# Reading a Binder Interface, One Candidate at a Time

Target, an NADPH-dependent FMN reductase-like domain-containing protein from Bacteroidota: MITIISGSNRKNNKTLHFARYAYEKLSKETNEEVKFLDLSELEGNVVYENMYKDSDQPKMIQHIQDTYFIPSTKFWFFIPEYNGSYPGIVKLLLDAMSIREYKPSFDNKKACITGIASGRAGNLRGMDHLAEVLNHLGIHVHPNKNPISSIFKLLNAEDNSLSADGEETIQKQVVQILKF

Starting binder, a 65-residue minibinder: MTVKEFIKKYGMTQQDFFEFMDWYEDKYGSNPYLQGDGPDDFLDKFTDEELKELYEEFLEWRKQQ

Modelled complex:
Amino acid sequence: MITIISGSNRKNNKTLHFARYAYEKLSKETNEEVKFLDLSELEGNVVYENMYKDSDQPKMIQHIQDTYFIPSTKFWFFIPEYNGSYPGIVKLLLDAMSIREYKPSFDNKKACITGIASGRAGNLRGMDHLAEVLNHLGIHVHPNKNPISSIFKLLNAEDNSLSADGEETIQKQVVQILKF
Amino acid sequence: MTVKEFIKKYGMTQQDFFEFMDWYEDKYGSNPYLQGDGPDDFLDKFTDEELKELYEEFLEWRKQQ
């Protein structure tokens, strides 16, 4: 199973349009089950006082971990640039899943990362920061991380559909994750 | 304000908006206003009066090109 993560917690975020295109495209190119996790739809608290105690893990987090992480062999993260890095919700979610079922969730799995930015750097630093966290959890991150910069040039203002260039850069990563 | 609303309000083409965004980053550099989940977030960091002033700066710059 492959899980795509739209790593923005914000309503009406543009990260979602890139991640949804990737989900649609990847689902057509493989017979593997593909799941989609939209972090903008998280309800409730990801931070809790006893994060290092299995019995205290919130039911929402247990459901996410059991549905999207444990059964997956590959992950594809889409991350906007927040304060020169990836969104804090991604780190908090990973932390919340790092005690109960830690190895079955992460160990020896694979990930690809796509950076989403209005600026020219394409969240390059945020992708490297996330890669270090994923590597620590035992995930192999593909060395070819995709910085999607200047995304206003890649979205149609009328409907937020991707331009041909936006589609092409995602399609190249579909090939990458399938071969990884 | 959405990109669609901004384009319509000022009678811009899509290409005019690309030039506006490129001009902003050229002038002000990489900064926290360019962070977030896309160009709607950039526009939302300004009041309507601030956006008007910024667009007027862009037009003045464009005259000199």

The site on the target mixes three kinds of surface. Positive side chains (R10, K14, R120, R125, K153) are spread across it, F152 offers a greasy patch beside A157 and E158, and the loops at 80–83 and 118–122 expose backbone. The starting binder meets them with helix 1 (K4), helix 2 (F17, F18, M21, D22, E25, D26), a loop (Q35, G36, D37) and the start of helix 4 (P39, D40, D41).

Every rise, fall and tie described below is a computer's estimate, as are the structures; nothing here has been measured. Each candidate carries two mutations and is compared with the incumbent, the best design so far.

## The loop and the neighbouring helix ends

What happens if the loop takes on two large rings, G36H+D37W? In the starting binder, G36 shares a backbone-to-backbone hydrogen bond with the target's E81. D37 hydrogen bonds to S8, T15 and Y82, and packs against N13, P80 and Y82. The candidate scores below the incumbent, which stays. The model finds no reliable pose, so the new contacts are unknown. One likely factor is that W cannot replace the negative charge of D37 near K14 and R10.

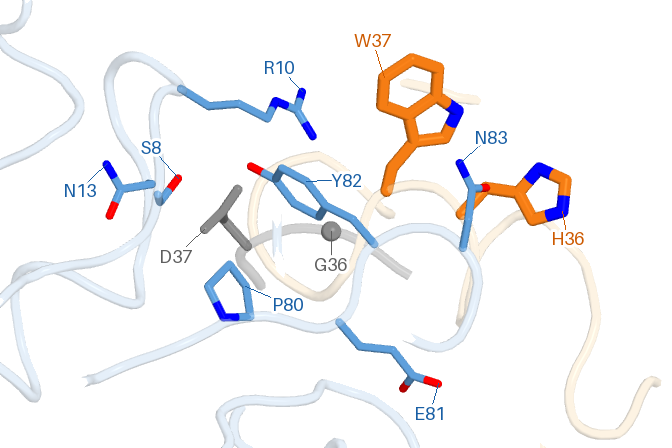
Close-up of G36H+D37W laid onto the earlier design's pose, near the target's S8, N13, E81 and Y82, with old side chains gray, new ones orange and target residues blue. These views use one predicted model apiece and draw its polar contacts as dashes; the text goes by what most predictions agree on, which may be fewer bonds.

Can two longer acids serve at the edges, as N31E+D40E? N31, in helix 3, has no steady contact with the target, while D40, in helix 4, packs against K14 and forms a salt bridge with it. This candidate scores above the incumbent and replaces it. E31 now forms a salt bridge with the target's R125, despite sitting near the like-charged E81, and E40 keeps the bridge to K14. The added charge pairing at R125 probably helps, though the two mutations are not separated.

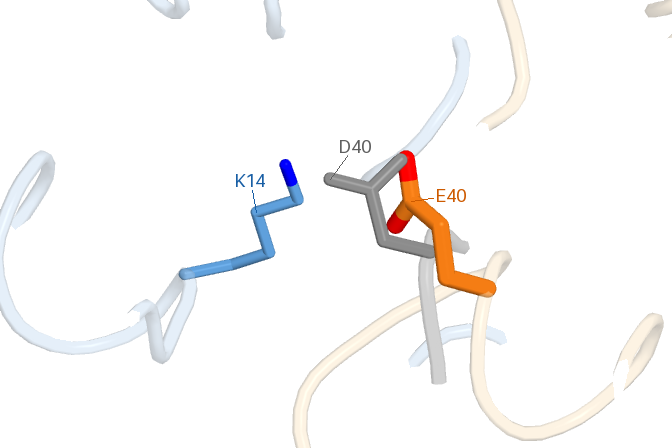
Close-up of D40E beside the target's K14.

How does the interface respond to two smaller, uncharged side chains, E25N+D37S? E25, in helix 2, packs on G119 and R120, and also bonds to R120 through a salt bridge and a hydrogen bond to its backbone. D37 now has a salt bridge with R10 alongside its hydrogen bonds to S8 and Y82. The pair scores far below the incumbent, which is kept. No dependable pose emerges. S has no charge to pair with R10, which may be part of the loss.

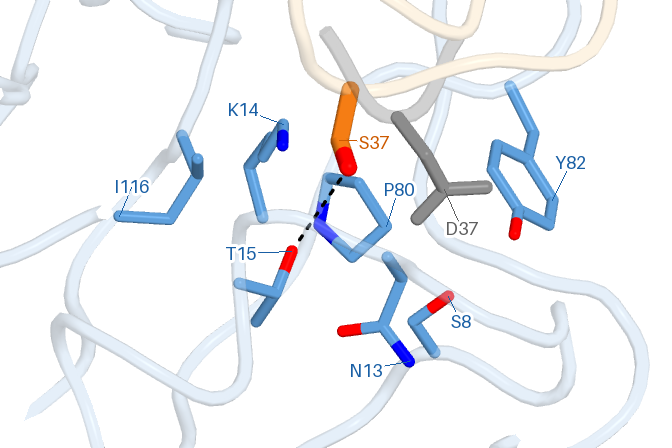
Close-up of D37S near the target's S8, N13, K14 and Y82.

## The F152 patch and its surroundings

Does the greasy patch need a ring, or will a small aliphatic do, as in F18V+E31S? F18, in helix 2, packs on the target's F152 and K153; E31 holds R125. The candidate scores far below the incumbent and is dropped. Its pose is too uncertain to read. V covers less surface than F, and S cannot form a salt bridge, so either change could contribute.

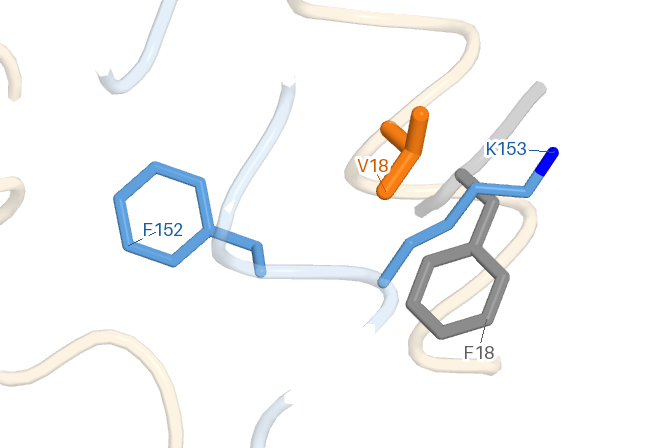
Close-up of F18V near the target's F152 and K153.

What if the start of helix 4 becomes more acidic, P39D+E40D? P39 packs on F152, and E40 pairs with K14. The result scores below the incumbent, which remains in place. D39 now pairs with K14 and D40 with R10, while G36 gains hydrogen bonds with S118. Against that, P39's packing on F152 is gone, and D37 no longer packs on R10 or Y82. A charged side chain is probably a poor substitute for a nonpolar one beside F152.

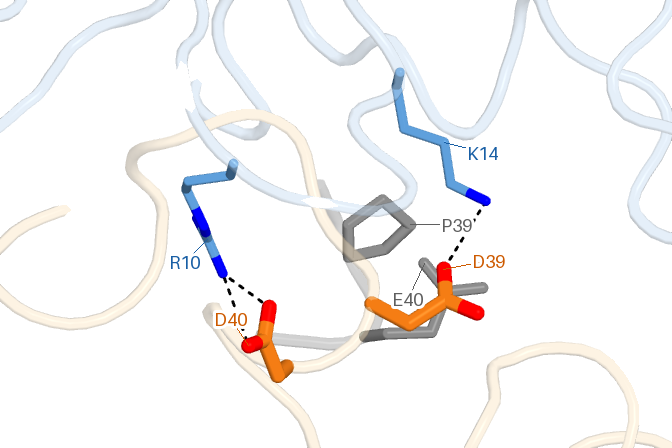
Close-up of P39D+E40D near the target's R10 and K14.

Would two leucines in helix 2, Q14L+F18L, suit the patch? Q14 only grazes A157, whereas F18 packs on F152 and K153. This candidate scores far below the incumbent, so nothing is carried forward. The model offers no trustworthy pose. Losing the flat aromatic ring at 18 is a plausible cause, but Q14L changes at the same time.

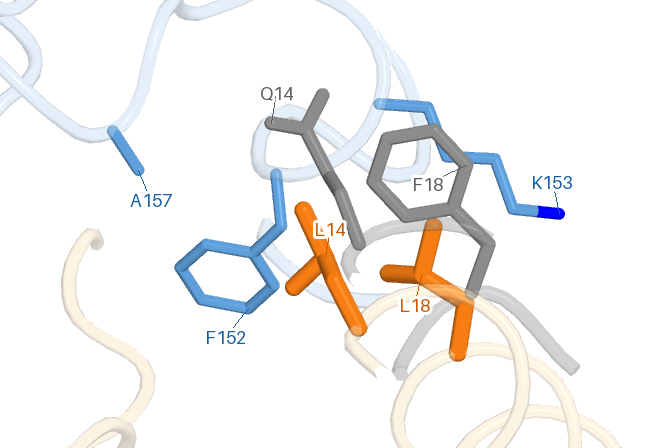
Close-up of Q14L+F18L near the target's F152, K153 and A157.

Can the loop and helix 4 take one acid each, Q35D+P39E? Q35 packs on E81 and hydrogen bonds to the backbone of N83 and G84; P39 covers F152. The pair scores below the incumbent, which stands. D35 keeps E81 and N83 but loses G84. E39 pairs with K14 and gives up F152, even as D37 gains hydrogen bonds to T15. The exchange of nonpolar packing for charge at 39 may again be costly.

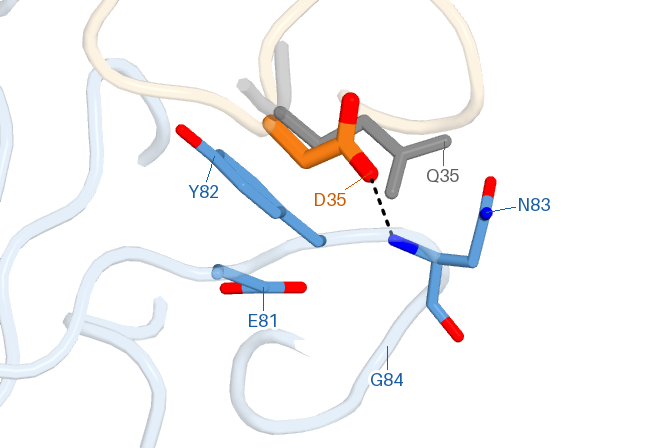
Close-up of Q35D near the target's E81, Y82, N83 and G84.

Is there room for a larger ring, in I7M+F18W? I7, in helix 1, has no steady contact with the target, and F18 packs on F152 and K153. The candidate scores level with the incumbent, which is retained. M7 still makes no steady contact. W18 keeps both packing partners and adds a hydrogen bond to the backbone of F152. W is aromatic like F, which fits the even result, but the contacts do not explain why the extra bond brings no predicted gain.

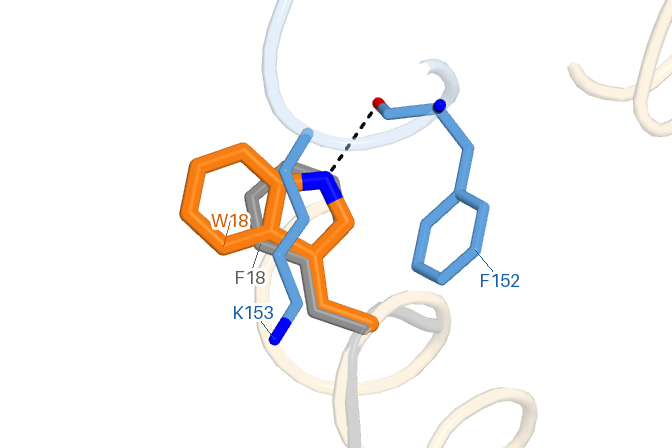
Close-up of F18W near the target's F152 and K153.

## The charged rim and helix 1

What does reversing one charge and shortening another do, E25R+E31D? E25 pairs with R120, and E31 with R125. The candidate scores far below the incumbent and is set aside. Its pose cannot be read with confidence. R25 would bring a positive charge towards the target's positive R120, so repulsion is a reasonable suspicion.

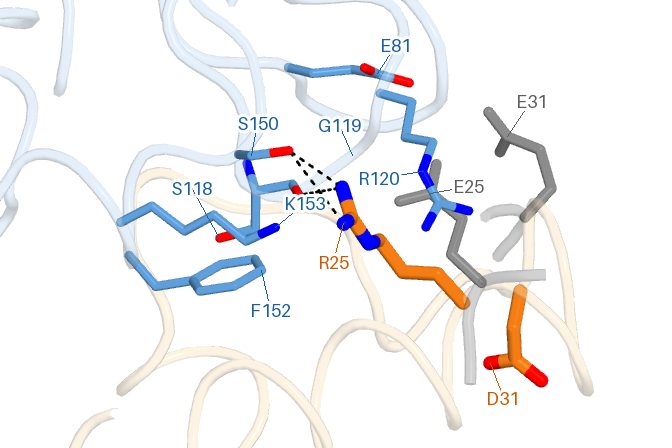
Close-up of E25R+E31D near the target's E81, R120, F152 and K153.

Do close relatives work in helix 1, V3I+K4R? V3 lies at the margin, just reaching A157, and K4 packs on E158 and forms a salt bridge with it. The pair scores below the incumbent, which is unchanged. I3 grazes F152 as well as A157. R4 still packs on E158, but the salt bridge is missing, as is E31's bridge to R125 elsewhere. Lost charge pairing may matter, though R carries the same charge as K, so charge alone does not explain the result.

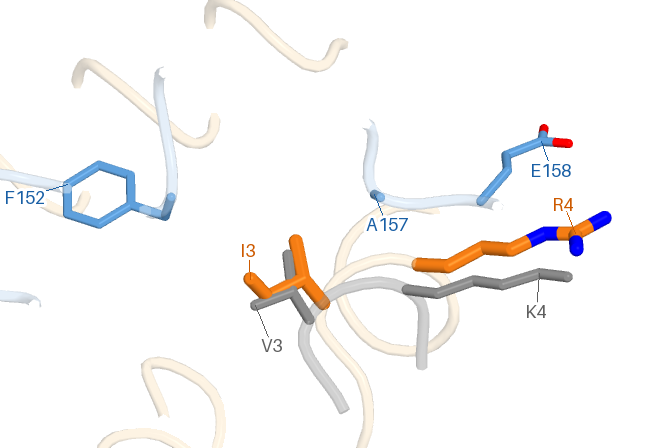
Close-up of V3I+K4R near the target's F152, A157 and E158.

What if both acids at the edges go, E31W+E40R? E31 pairs with R125 and E40 with K14. This one scores far below the incumbent and is not kept. There is no reliable pose to inspect. R40 would place positive charge near positive K14, and W31 could not pair with R125; both probably count against it.

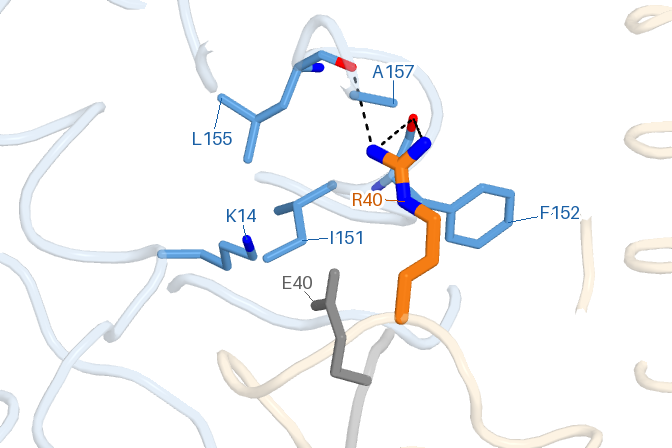
Close-up of E40R near the target's K14, I151, F152 and L155.

How much depends on a hydroxyl and a charge in helix 2, F17Y+D22Q? F17 packs on F152. D22 forms salt bridges with R120 and K153, and its backbone hydrogen bonds to R120. The candidate scores below the incumbent, which holds its place. Y17 still packs on F152, but Q22 keeps only a hydrogen bond to K153. Elsewhere, E31 loses R125. Neutral Q cannot form salt bridges, a likely weakness next to two positive residues.

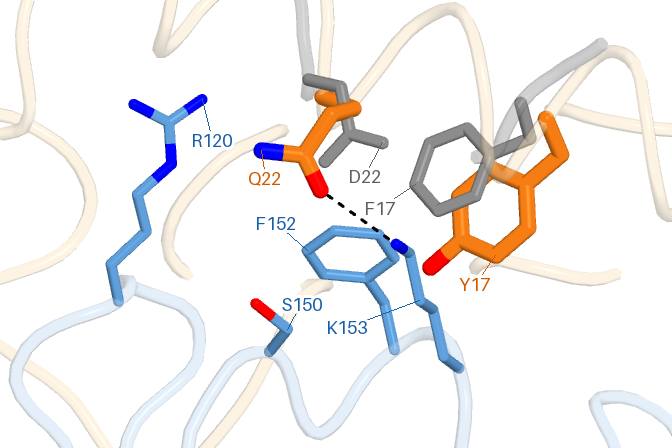
Close-up of F17Y+D22Q near the target's R120, F152 and K153.

## The backbone strip at G119

Can polar, uncharged side chains serve here, L34H+D37Q? L34, in helix 3, shares a backbone-to-backbone hydrogen bond with G119; D37 contacts S8, R10, N13, K14 and Y82. The candidate scores far below the incumbent, which continues. The predicted pose is not dependable. Q resembles D in shape but lacks its charge, so the lost pairing with R10 may weigh here.

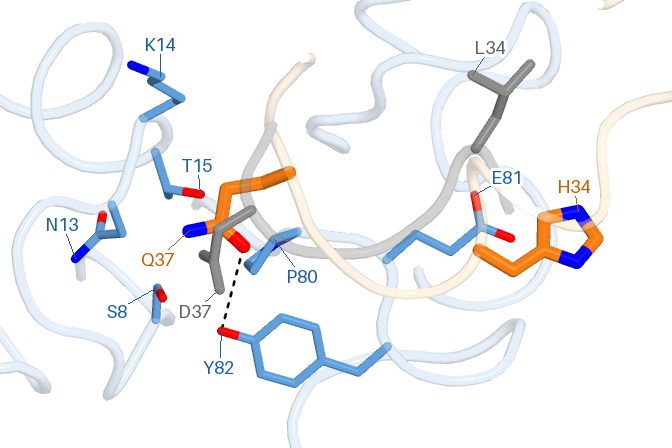
Close-up of L34H+D37Q near the target's S8, K14, E81 and Y82.

What about a ring over the strip, L34F+E40D? L34 again offers its backbone bond to G119, and E40 its bridge to K14. The result scores below the incumbent, so both mutations are discarded. F34 packs on S118 and G119, but the backbone bond is lost; D40 still pairs with K14. That lost bond may contribute, although the contacts leave much of the drop unexplained.

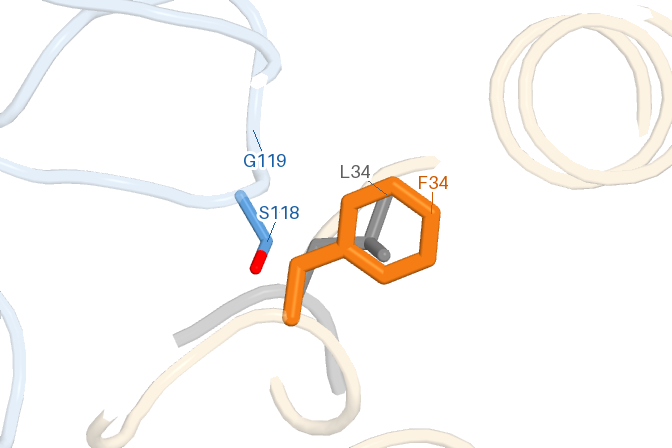
Close-up of L34F near the target's S118 and G119.

Could flexible side chains follow the strip, Y33M+L34Q? Y33 makes no steady contact, and L34 has only its backbone bond to G119. The candidate scores above the incumbent and takes over. M33 packs on S118 and assumes the backbone bond with G119. Q34 packs on G119 and A121, and hydrogen bonds to the backbone of G119, R120 and A121. Q's polar end probably suits this exposed backbone, but credit is shared between the two mutations.

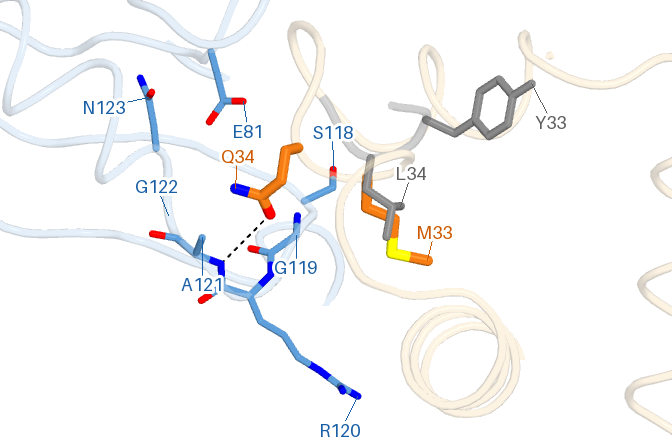
Close-up of Y33M+L34Q near the target's S118, G119, R120 and A121.

## Helix 1, the rim and helix 3 again

What follows from removing two charges, K4F+E25Q? K4 packs on and pairs with E158; E25 packs on R120, pairs with it and hydrogen bonds to its backbone. This candidate scores above the incumbent and becomes the new one. F4 packs on A157 and E158, while Q25 keeps only packing on R120. V3 now packs on A157, and Q14 both packs on it and hydrogen bonds to its backbone. Added nonpolar contact at A157 is the likeliest benefit, with neither mutation tested alone.

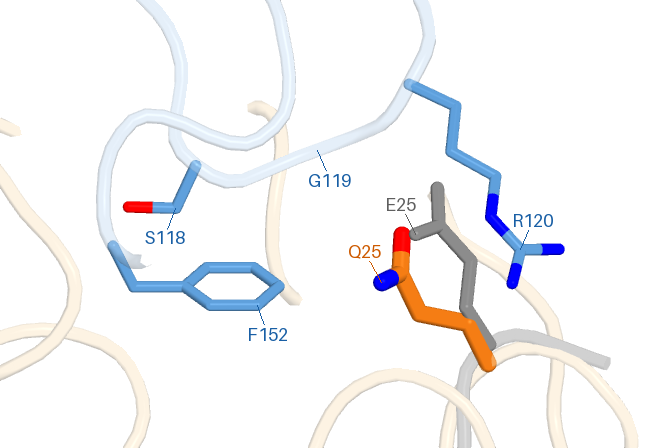
Close-up of E25Q near the target's S118, G119, R120 and F152.

Can E31 be shortened while P39 turns acidic, E31D+P39E? E31 pairs with R125; P39 now packs on K14, I151 and F152. The pair scores far below the incumbent, which survives. D31 has no steady contact and E39 merely grazes K14. S30 loses R120, and M33 its backbone bond with G119. D is shorter than E, which probably leaves R125 out of reach.

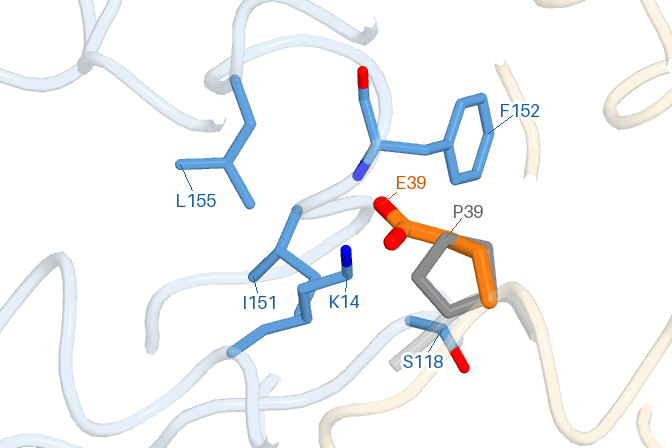
Close-up of P39E near the target's K14, I151, F152 and L155.

What if K returns to helix 1 and helix 3 loses a side chain, F4K+M33G? F4 packs on A157 and E158, and M33 on S118, with a backbone bond to G119. The candidate scores far below the incumbent, which stays. K4 regains its salt bridge with E158 but loses A157. G33 sits only loosely near N83, and S30 loses R120. G has no side chain to pack on S118, a probable part of the loss.

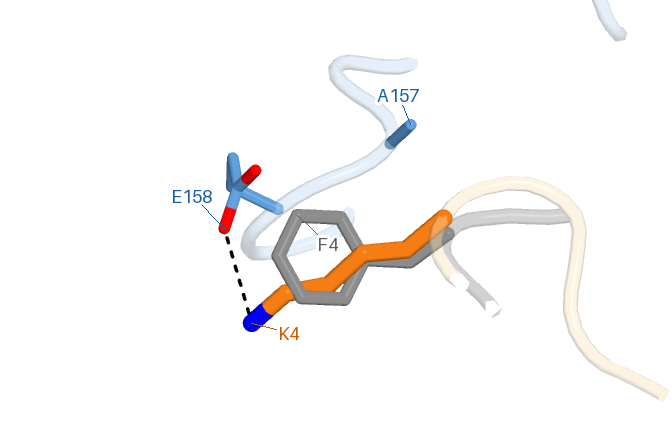
Close-up of F4K near the target's A157 and E158.

## The whole interface

The last incumbent, K4F+E25Q built on the earlier gains, is the best design overall and scores far above the starting binder in the predictions. It carries N31E, D40E, Y33M, L34Q, K4F and E25Q.

Best design: MTVFEFIKKYGMTQQDFFEFMDWYQDKYGSEPMQQGDGPEDFLDKFTDEELKELYEEFLEWRKQQ

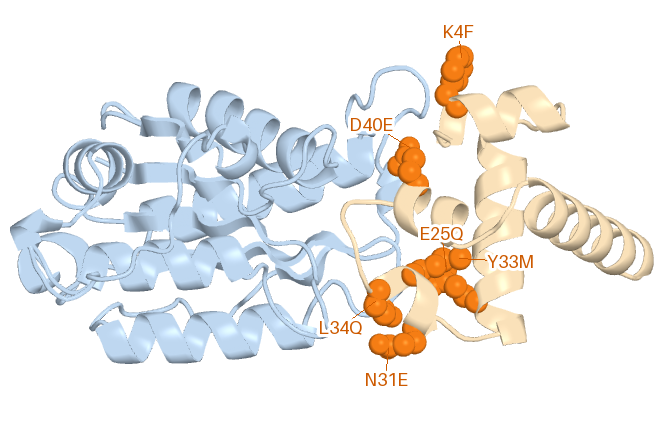
The whole final complex, with the target pale blue, the binder pale orange and the side chains that differ from the start as orange spheres.

## What this target wants from a binder

The predictions favor an aromatic side chain at 18, against F152 and K153: F and W score level, while candidates with V or L fall far behind. P39 should stay nonpolar, since every candidate with an acid there loses ground. At 4, F over A157 and E158 looks better than K or R, though always alongside another mutation.

Around the rim, keep D37, because W, S and Q all lack its charge and all accompany losses. E suits 31, facing R125, and an acid suits 40, facing K14. D22 also appears worth keeping. Position 25 is subtler: Q is in the best design, so a charge is not essential there, while N and R appear only in failing pairs.

Along the 118–121 backbone, M33 and Q34 are favored together; G33, H34 and F34 all come with losses. Avoid positive charge facing R120 or K14, and avoid trading nonpolar cover of F152 for charge. Because mutations always came in pairs, each of these preferences is a lead to test alone, not a settled rule.